# Fitting a minibinder to a TipAS domain

The starting design is an 84-residue minibinder that lays three helices against a TipAS antibiotic-recognition domain-containing protein from a Candidatus Saccharibacteria bacterium.

Target: MFQIDDEFLTSVGYNVASLSEAQKQQYIDEFTAEANERISERLVSELDDQQIEEFNEIQENPERAKNWLNEFHAGYHDKEEYKQILEGTGSEDDAATFYAAALWMNDAVPKYGELIQEELDNYLSQLVKMREAADAIASN

Starting design: LLLLLLLAAVVRSAAGSARRIRRRRRRRRSGSPRSRRFRFSEFFSPILMFLLIDESEVSDEEVRAFKRAALRIYVDYRKEIYSE

Binder helix 1 rests its leucines against target F8, T32 and L120. Helix 2 covers a hydrophobic surface that includes target F55, M105 and Y112, while helix 3 runs past target I85, F98 and Q59. Every structure and binding effect here is computed, not measured.

Each step mutates the baseline, the best binder so far.

## Around target F98

Q: Step 1. Is predicted binding up, down or flat after L1F/F50T/L71D?

A: Sharply down, with no reliable pose. Binder L1 touched target E7, while binder F50 and L71 both covered target I85 and F98. Putting a small polar group and a charge against that hydrophobic patch is plausibly costly, though the mutations cannot be separated.

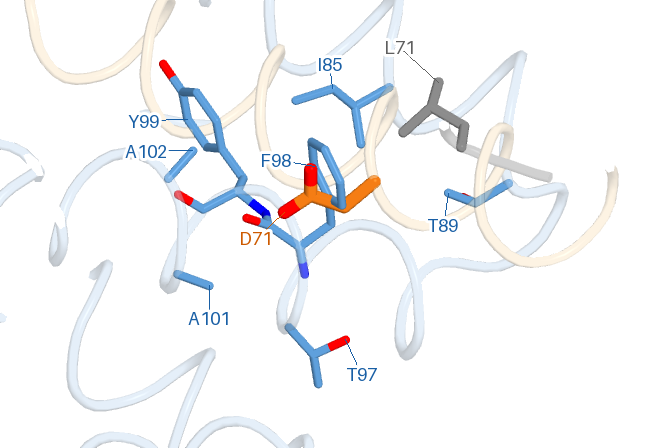
L71D overlaid on the earlier pose near target I85, T89 and F98, with the old side chain gray, the new one orange and target residues blue. Dashes in these pictures mark polar contacts in a single prediction; the text follows the consensus of the predictions, so the two can differ.

Q: Step 2. I'm considering ordering R25P/R37V/Y74G. Is it predicted to bind better or worse than the baseline?

A: Far worse, and its placement becomes uncertain. The arginines made little contact, but binder Y74 hydrogen-bonded to target Q59, T97 and the F98 backbone. Glycine removes that side chain, and proline may also disrupt helix 1.

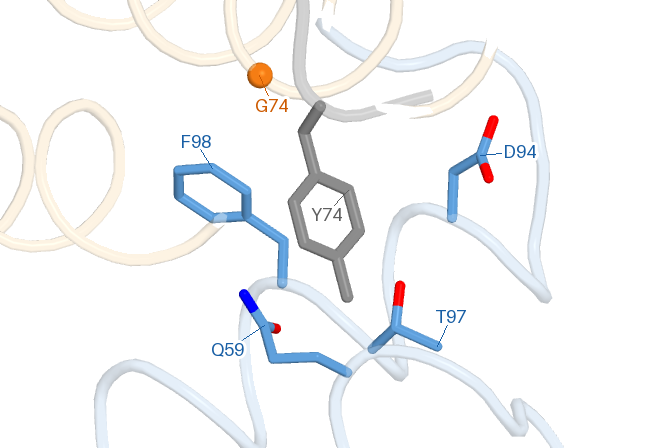
Y74G beside target Q59, T97 and F98.

Q: Step 3. Is L2M/F44L/I47Y modelled as a stronger or weaker binder?

A: Weaker. The binder shifts, and all three positions lose their hydrophobic contacts, including those with target F8, M105 and A101. Tyrosine may be too bulky for the space beside target A101 and A102.

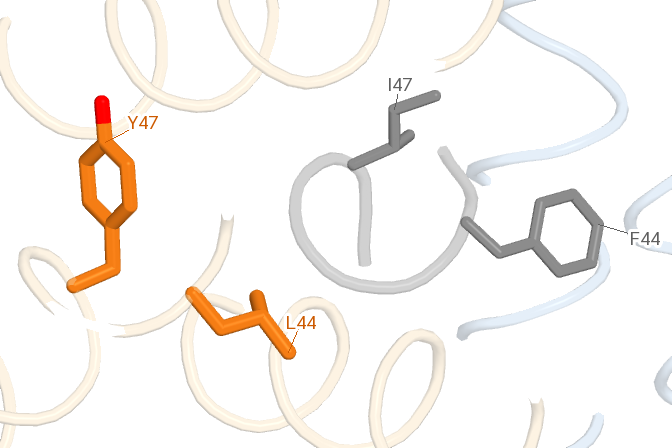
I47Y and F44L, with the old binder overlaid on the new pose.

Q: Step 4. Up, down or flat: predicted binding after R29P/I47V/F50Y?

A: Up, making this the baseline. Binder Y50 keeps the ring's packing and adds a hydrogen bond to target E81, which also gains a salt bridge from binder K67. The smaller V47 leaves target F55 but retains target F98, A101 and A102. Binder P29 makes no lasting contact. The new polar bonds may help, though no mutation is isolated.

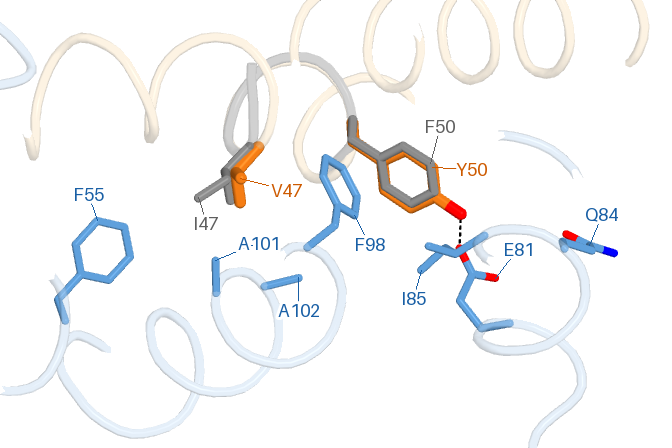
I47V and F50Y among target E81, I85, F98 and A101.

Q: Step 5. Should I expect L4I/Y74S to bind better or worse?

A: Far worse. Binder position 4 moves from target I4 to target F2. Serine still touches target F98 but loses all of tyrosine's hydrogen bonds. Together with step 2, this suggests that position 74 needs the ring's bulk and reach.

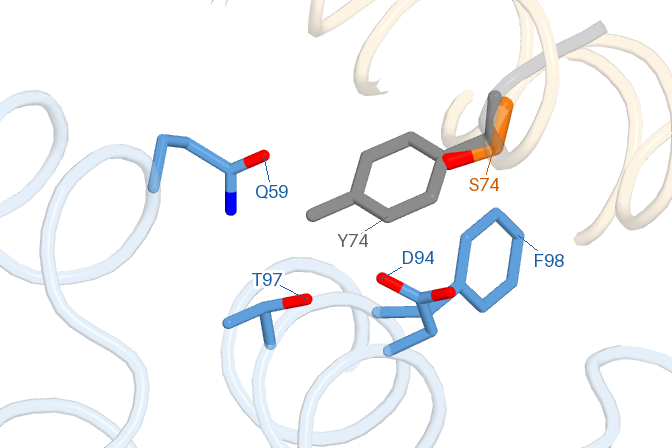
Y74S beside target Q59, T97 and F98.

## The helix 2 surface and its flanks

Q: Step 6. Which describes the prediction for L1S/F38R/L48I, stronger or weaker?

A: Stronger, and all three mutations carry forward. Binder I48 keeps target L43 and I116 and adds target M105 and Y112, so its different branching may fit better. Binder S1 only grazes the target and R38 stays clear, but making exposed positions polar could also contribute.

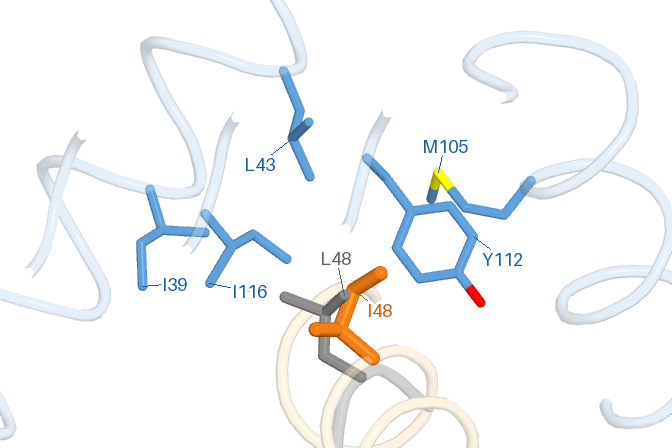
L48I among target L43, M105, Y112 and I116.

Q: Step 7. Does computed binding rise, fall or hold after P33R/L51Y/R78K?

A: It falls. Binder R33 gains a salt bridge to target D49, and binder K78 preserves the one to target D94. Binder Y51 hydrogen-bonds to target E81 but abandons target M105 and Y112, possibly a poor trade for leucine's hydrophobic fit.

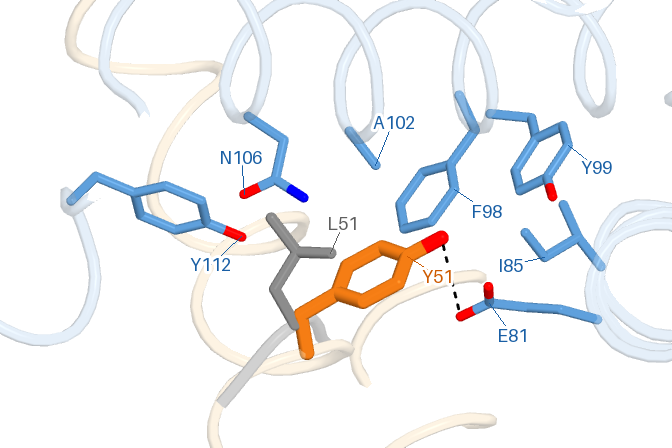
L51Y near target E81, A102 and Y112.

Q: Step 8. If I order S13N/R19A, should I expect better or worse binding?

A: Neither; the prediction is about the same, and the baseline stays. Neither original residue steadily touched the target, and the new asparagine only brushes target D29.

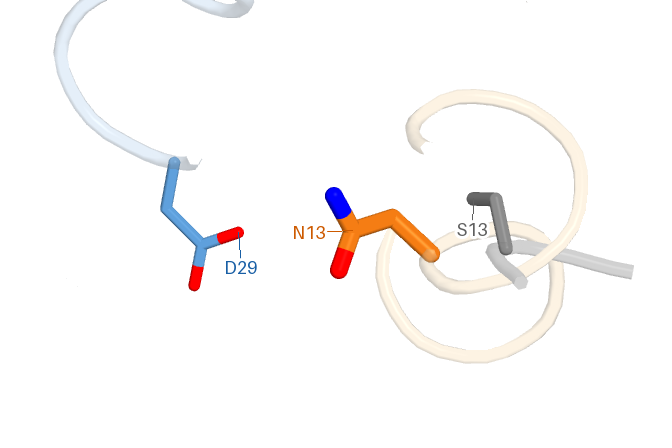
S13N near target D29.

Q: Step 9. Is S1F/R37V/Y82R a stronger or weaker predicted binder?

A: Weaker. Binder F1 gains packing against target E7 and F8. Binder V37 settles near target V44 but forfeits a salt bridge to target D49, while binder R82 leaves target Q59 and E60 to pair with target D94. The losses apparently outweigh the gains.

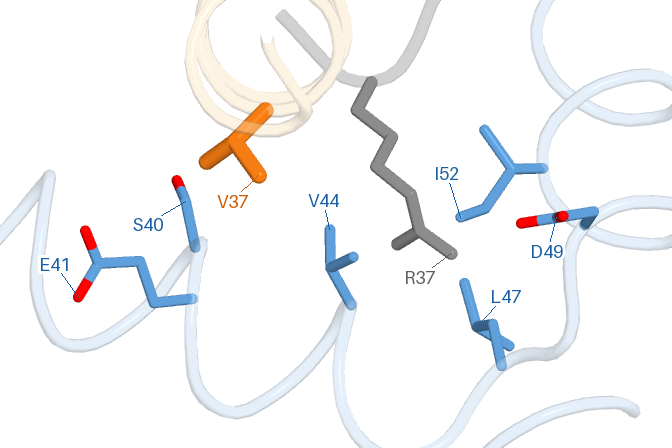
R37V near target S40, V44 and D49.

Q: Step 10. Up, down or flat: modelled binding after L51Y/Y82F?

A: Down. Binder F82 keeps its place against target Q59 and E60, whereas binder Y51 again exchanges target M105 and Y112 for target E81. The repetition suggests that this site prefers leucine, even over an added hydrogen bond.

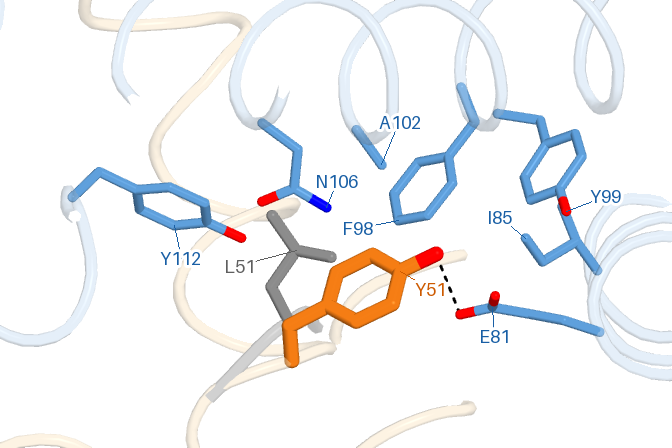
L51Y among target E81, F98, A102 and Y112.

Q: Step 11. Suppose I order S13N/F43L. Is it predicted to bind better or worse?

A: Better, and it becomes the baseline. Binder L43 touches target F55 and Q59 as phenylalanine did, and binder N13 has no stable partner, so the local contacts do not explain the gain. Elsewhere, helix 1 adds packing and a salt bridge from binder R12 to target D29.

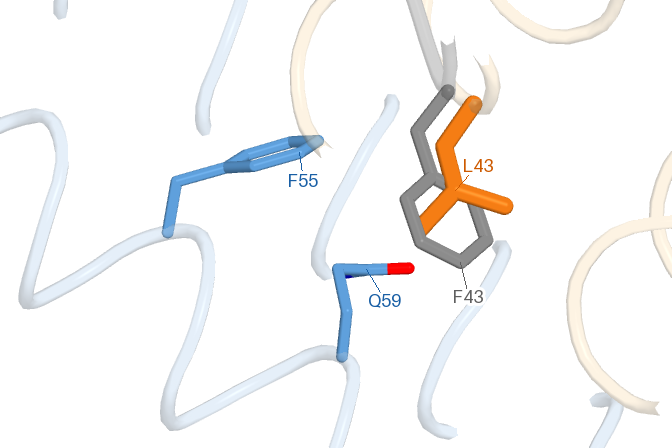
F43L beside target F55 and Q59.

## Polar edges and the outer helices

Q: Step 12. Stronger or weaker: what is the prediction for P33R/S45Q/Y77E?

A: Weaker, although binder R33 pairs with target D49 and binder Q45 hydrogen-bonds to target S40. Position 77 stays off the interface. Binder R12 switches from target D29 to D5, and some packing rearranges, but no clear cause emerges.

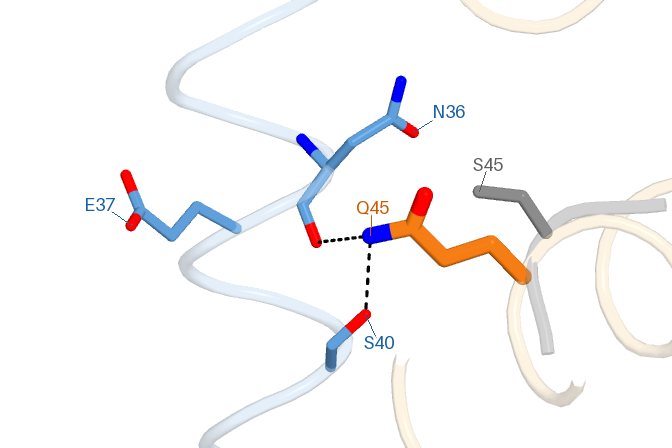
S45Q near target N36, E37 and S40.

Q: Step 13. Is predicted binding up, down or flat with L6G/Y82F?

A: Far down. Binder F82 again retains its contacts. Glycine at position 6 loses packing against target T32 and N36, and neighbouring helix 1 contacts change. Lacking a side chain and favoring helices poorly, glycine is the likelier cause.

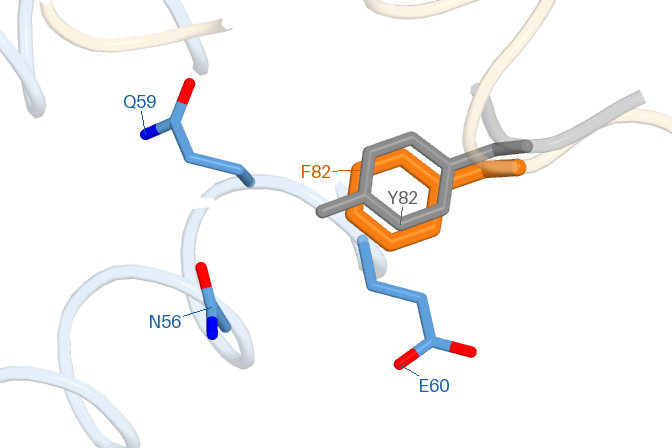
Y82F beside target Q59 and E60.

Q: Step 14. Before ordering S41V/R78K, should I expect better or worse binding?

A: Neither; it is modelled as about equal and is not kept. Binder V41 replaces a hydrogen bond to target S40 with packing. Binder K78 loses the bond to the target Q59 backbone but still pairs with target D94, suggesting that either positive side chain serves.

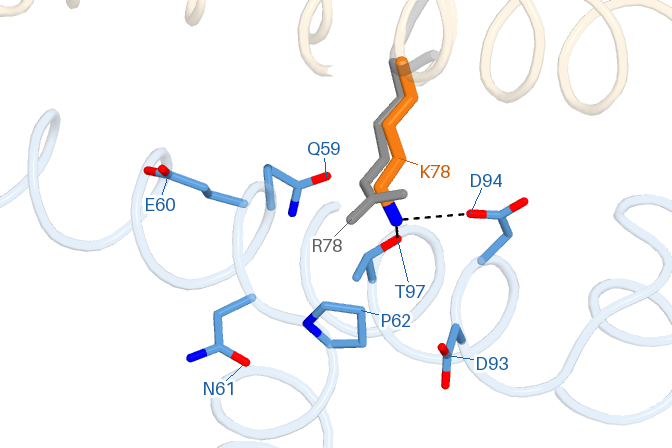
R78K near target Q59, D94 and T97.

Q: Step 15. Does S1V/R12Y/V75K come out stronger or weaker in prediction?

A: Much weaker. Position 1 had little contact to lose, but binder Y12 gives up arginine's salt bridge to target D29. Binder K75 replaces valine's packing against target T89 with a bond to its backbone. Either the lost charge pair or the lost compact fit could matter.

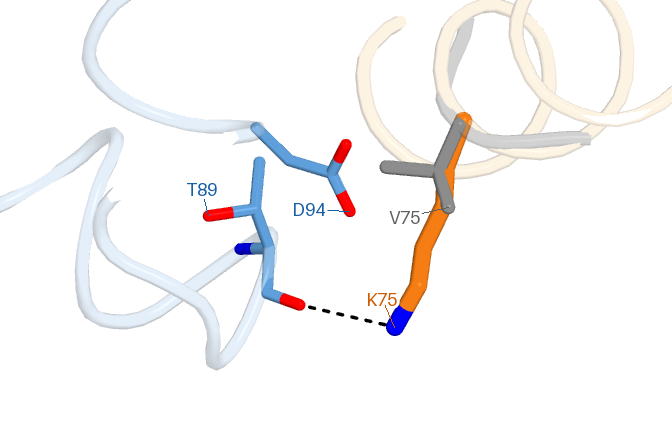
V75K beside target T89 and D94.

Q: Step 16. Up, down or flat: computed binding after R36V/R68Q/Y82Q?

A: Steeply down. Binder V36 cannot reproduce arginine's salt bridge to target E53, and binder Q82 loses the ring's contact with target Q59 and E60. Position 68 is marginal before and after, making the other two losses more plausible causes.

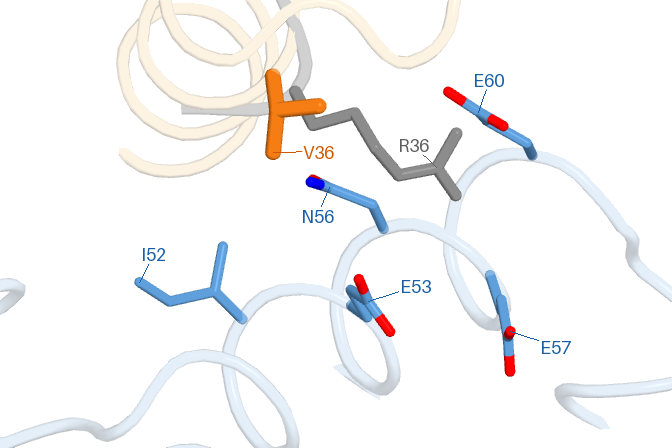
R36V near target I52, E53 and N56.

Q: Step 17. I'm weighing an order of L6I/L71K/R78Q. Is expected binding better or worse?

A: Far worse, with no dependable pose to inspect. Binder L6 had touched target T32 and N36. L71K puts a charge where leucine covered target I85 and F98, echoing step 1, and R78Q removes the charge that paired with target D94. Any of these could contribute.

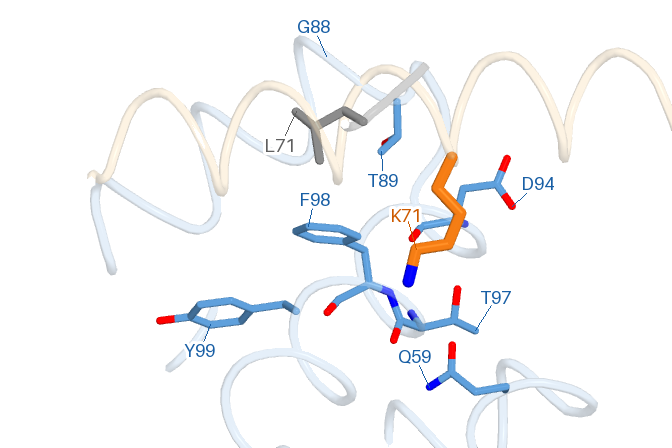
L71K overlaid on the earlier pose near target G88, T89 and F98.

Q: Step 18. Is S41V/R78K/Y82F modelled as stronger or weaker?

A: Neither; it is about equivalent, so the baseline stands. Binder V41 and K78 behave as in step 14, and binder F82 still meets target Q59 and E60. Only Y82F separates the two variants, so that hydroxyl appears dispensable.

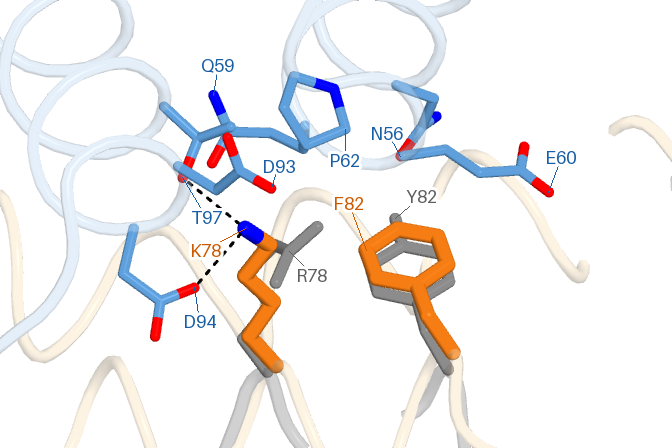
R78K and Y82F near target Q59, E60, D94 and T97.

Q: Step 19. Does predicted binding rise, fall or hold after S41A/L51F/R68E?

A: It falls. Binder A41 loses the hydrogen bond to target S40, and binder E68 makes no lasting contact. Binder F51, like tyrosine earlier, leaves target M105 and Y112, hinting that the ring itself fits poorly.

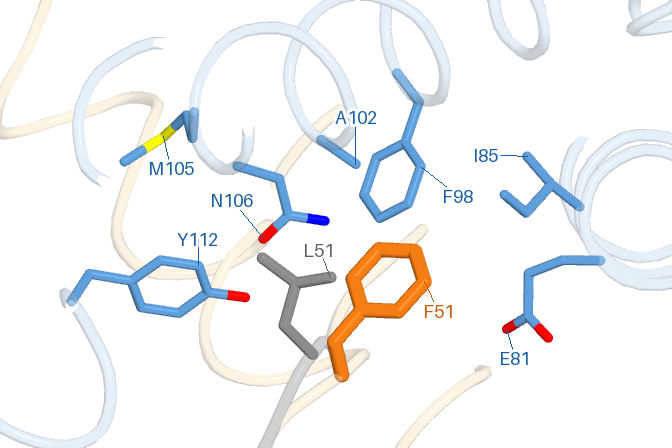
L51F among target F98, A102, M105 and Y112.

## The whole interface

The best design comes from step 11. It carries L1S/S13N/R29P/F38R/F43L/I47V/L48I/F50Y and is predicted to bind far better than the start, with a confidently modelled interface.

Final design: SLLLLLLAAVVRNAAGSARRIRRRRRRRPSGSPRSRRRRFSELFSPVIMYLLIDESEVSDEEVRAFKRAALRIYVDYRKEIYSE

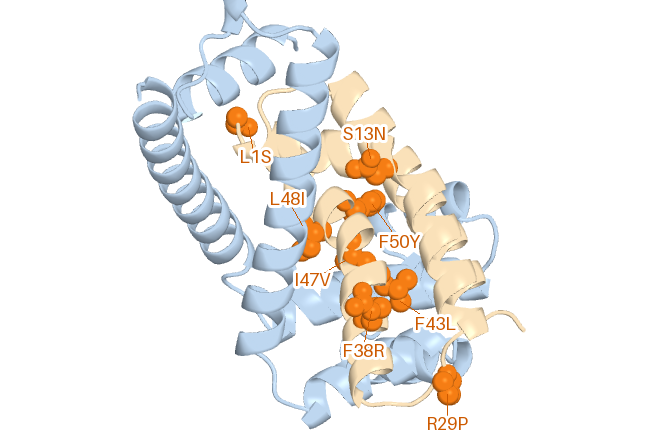
The final complex, with the target pale blue, the binder pale orange and mutated side chains as orange spheres.

The predictions favor a hydrophobic helix 2, with aliphatic residues at binder positions 43, 47, 48 and 51 facing target F55, A101, M105 and Y112, alongside binder F40 and F44. Around target F98, they favor binder Y50 and Y74, which combine packing with hydrogen bonds, and nonpolar L71 and V75. On the flanks, they favor helix 1 leucines, an aromatic ring at binder 82, and positive charges at binder 12, 36 and 78, opposite target D29, E53 and D94 respectively.

Because the mutations came in groups, most of these preferences are inferences. Within the binder, the predictions argue against charge at 71 or 75, small residues at 74, rings at 47 or 51, and glycine at 6. They also discourage gaining a polar contact at the cost of hydrophobic packing.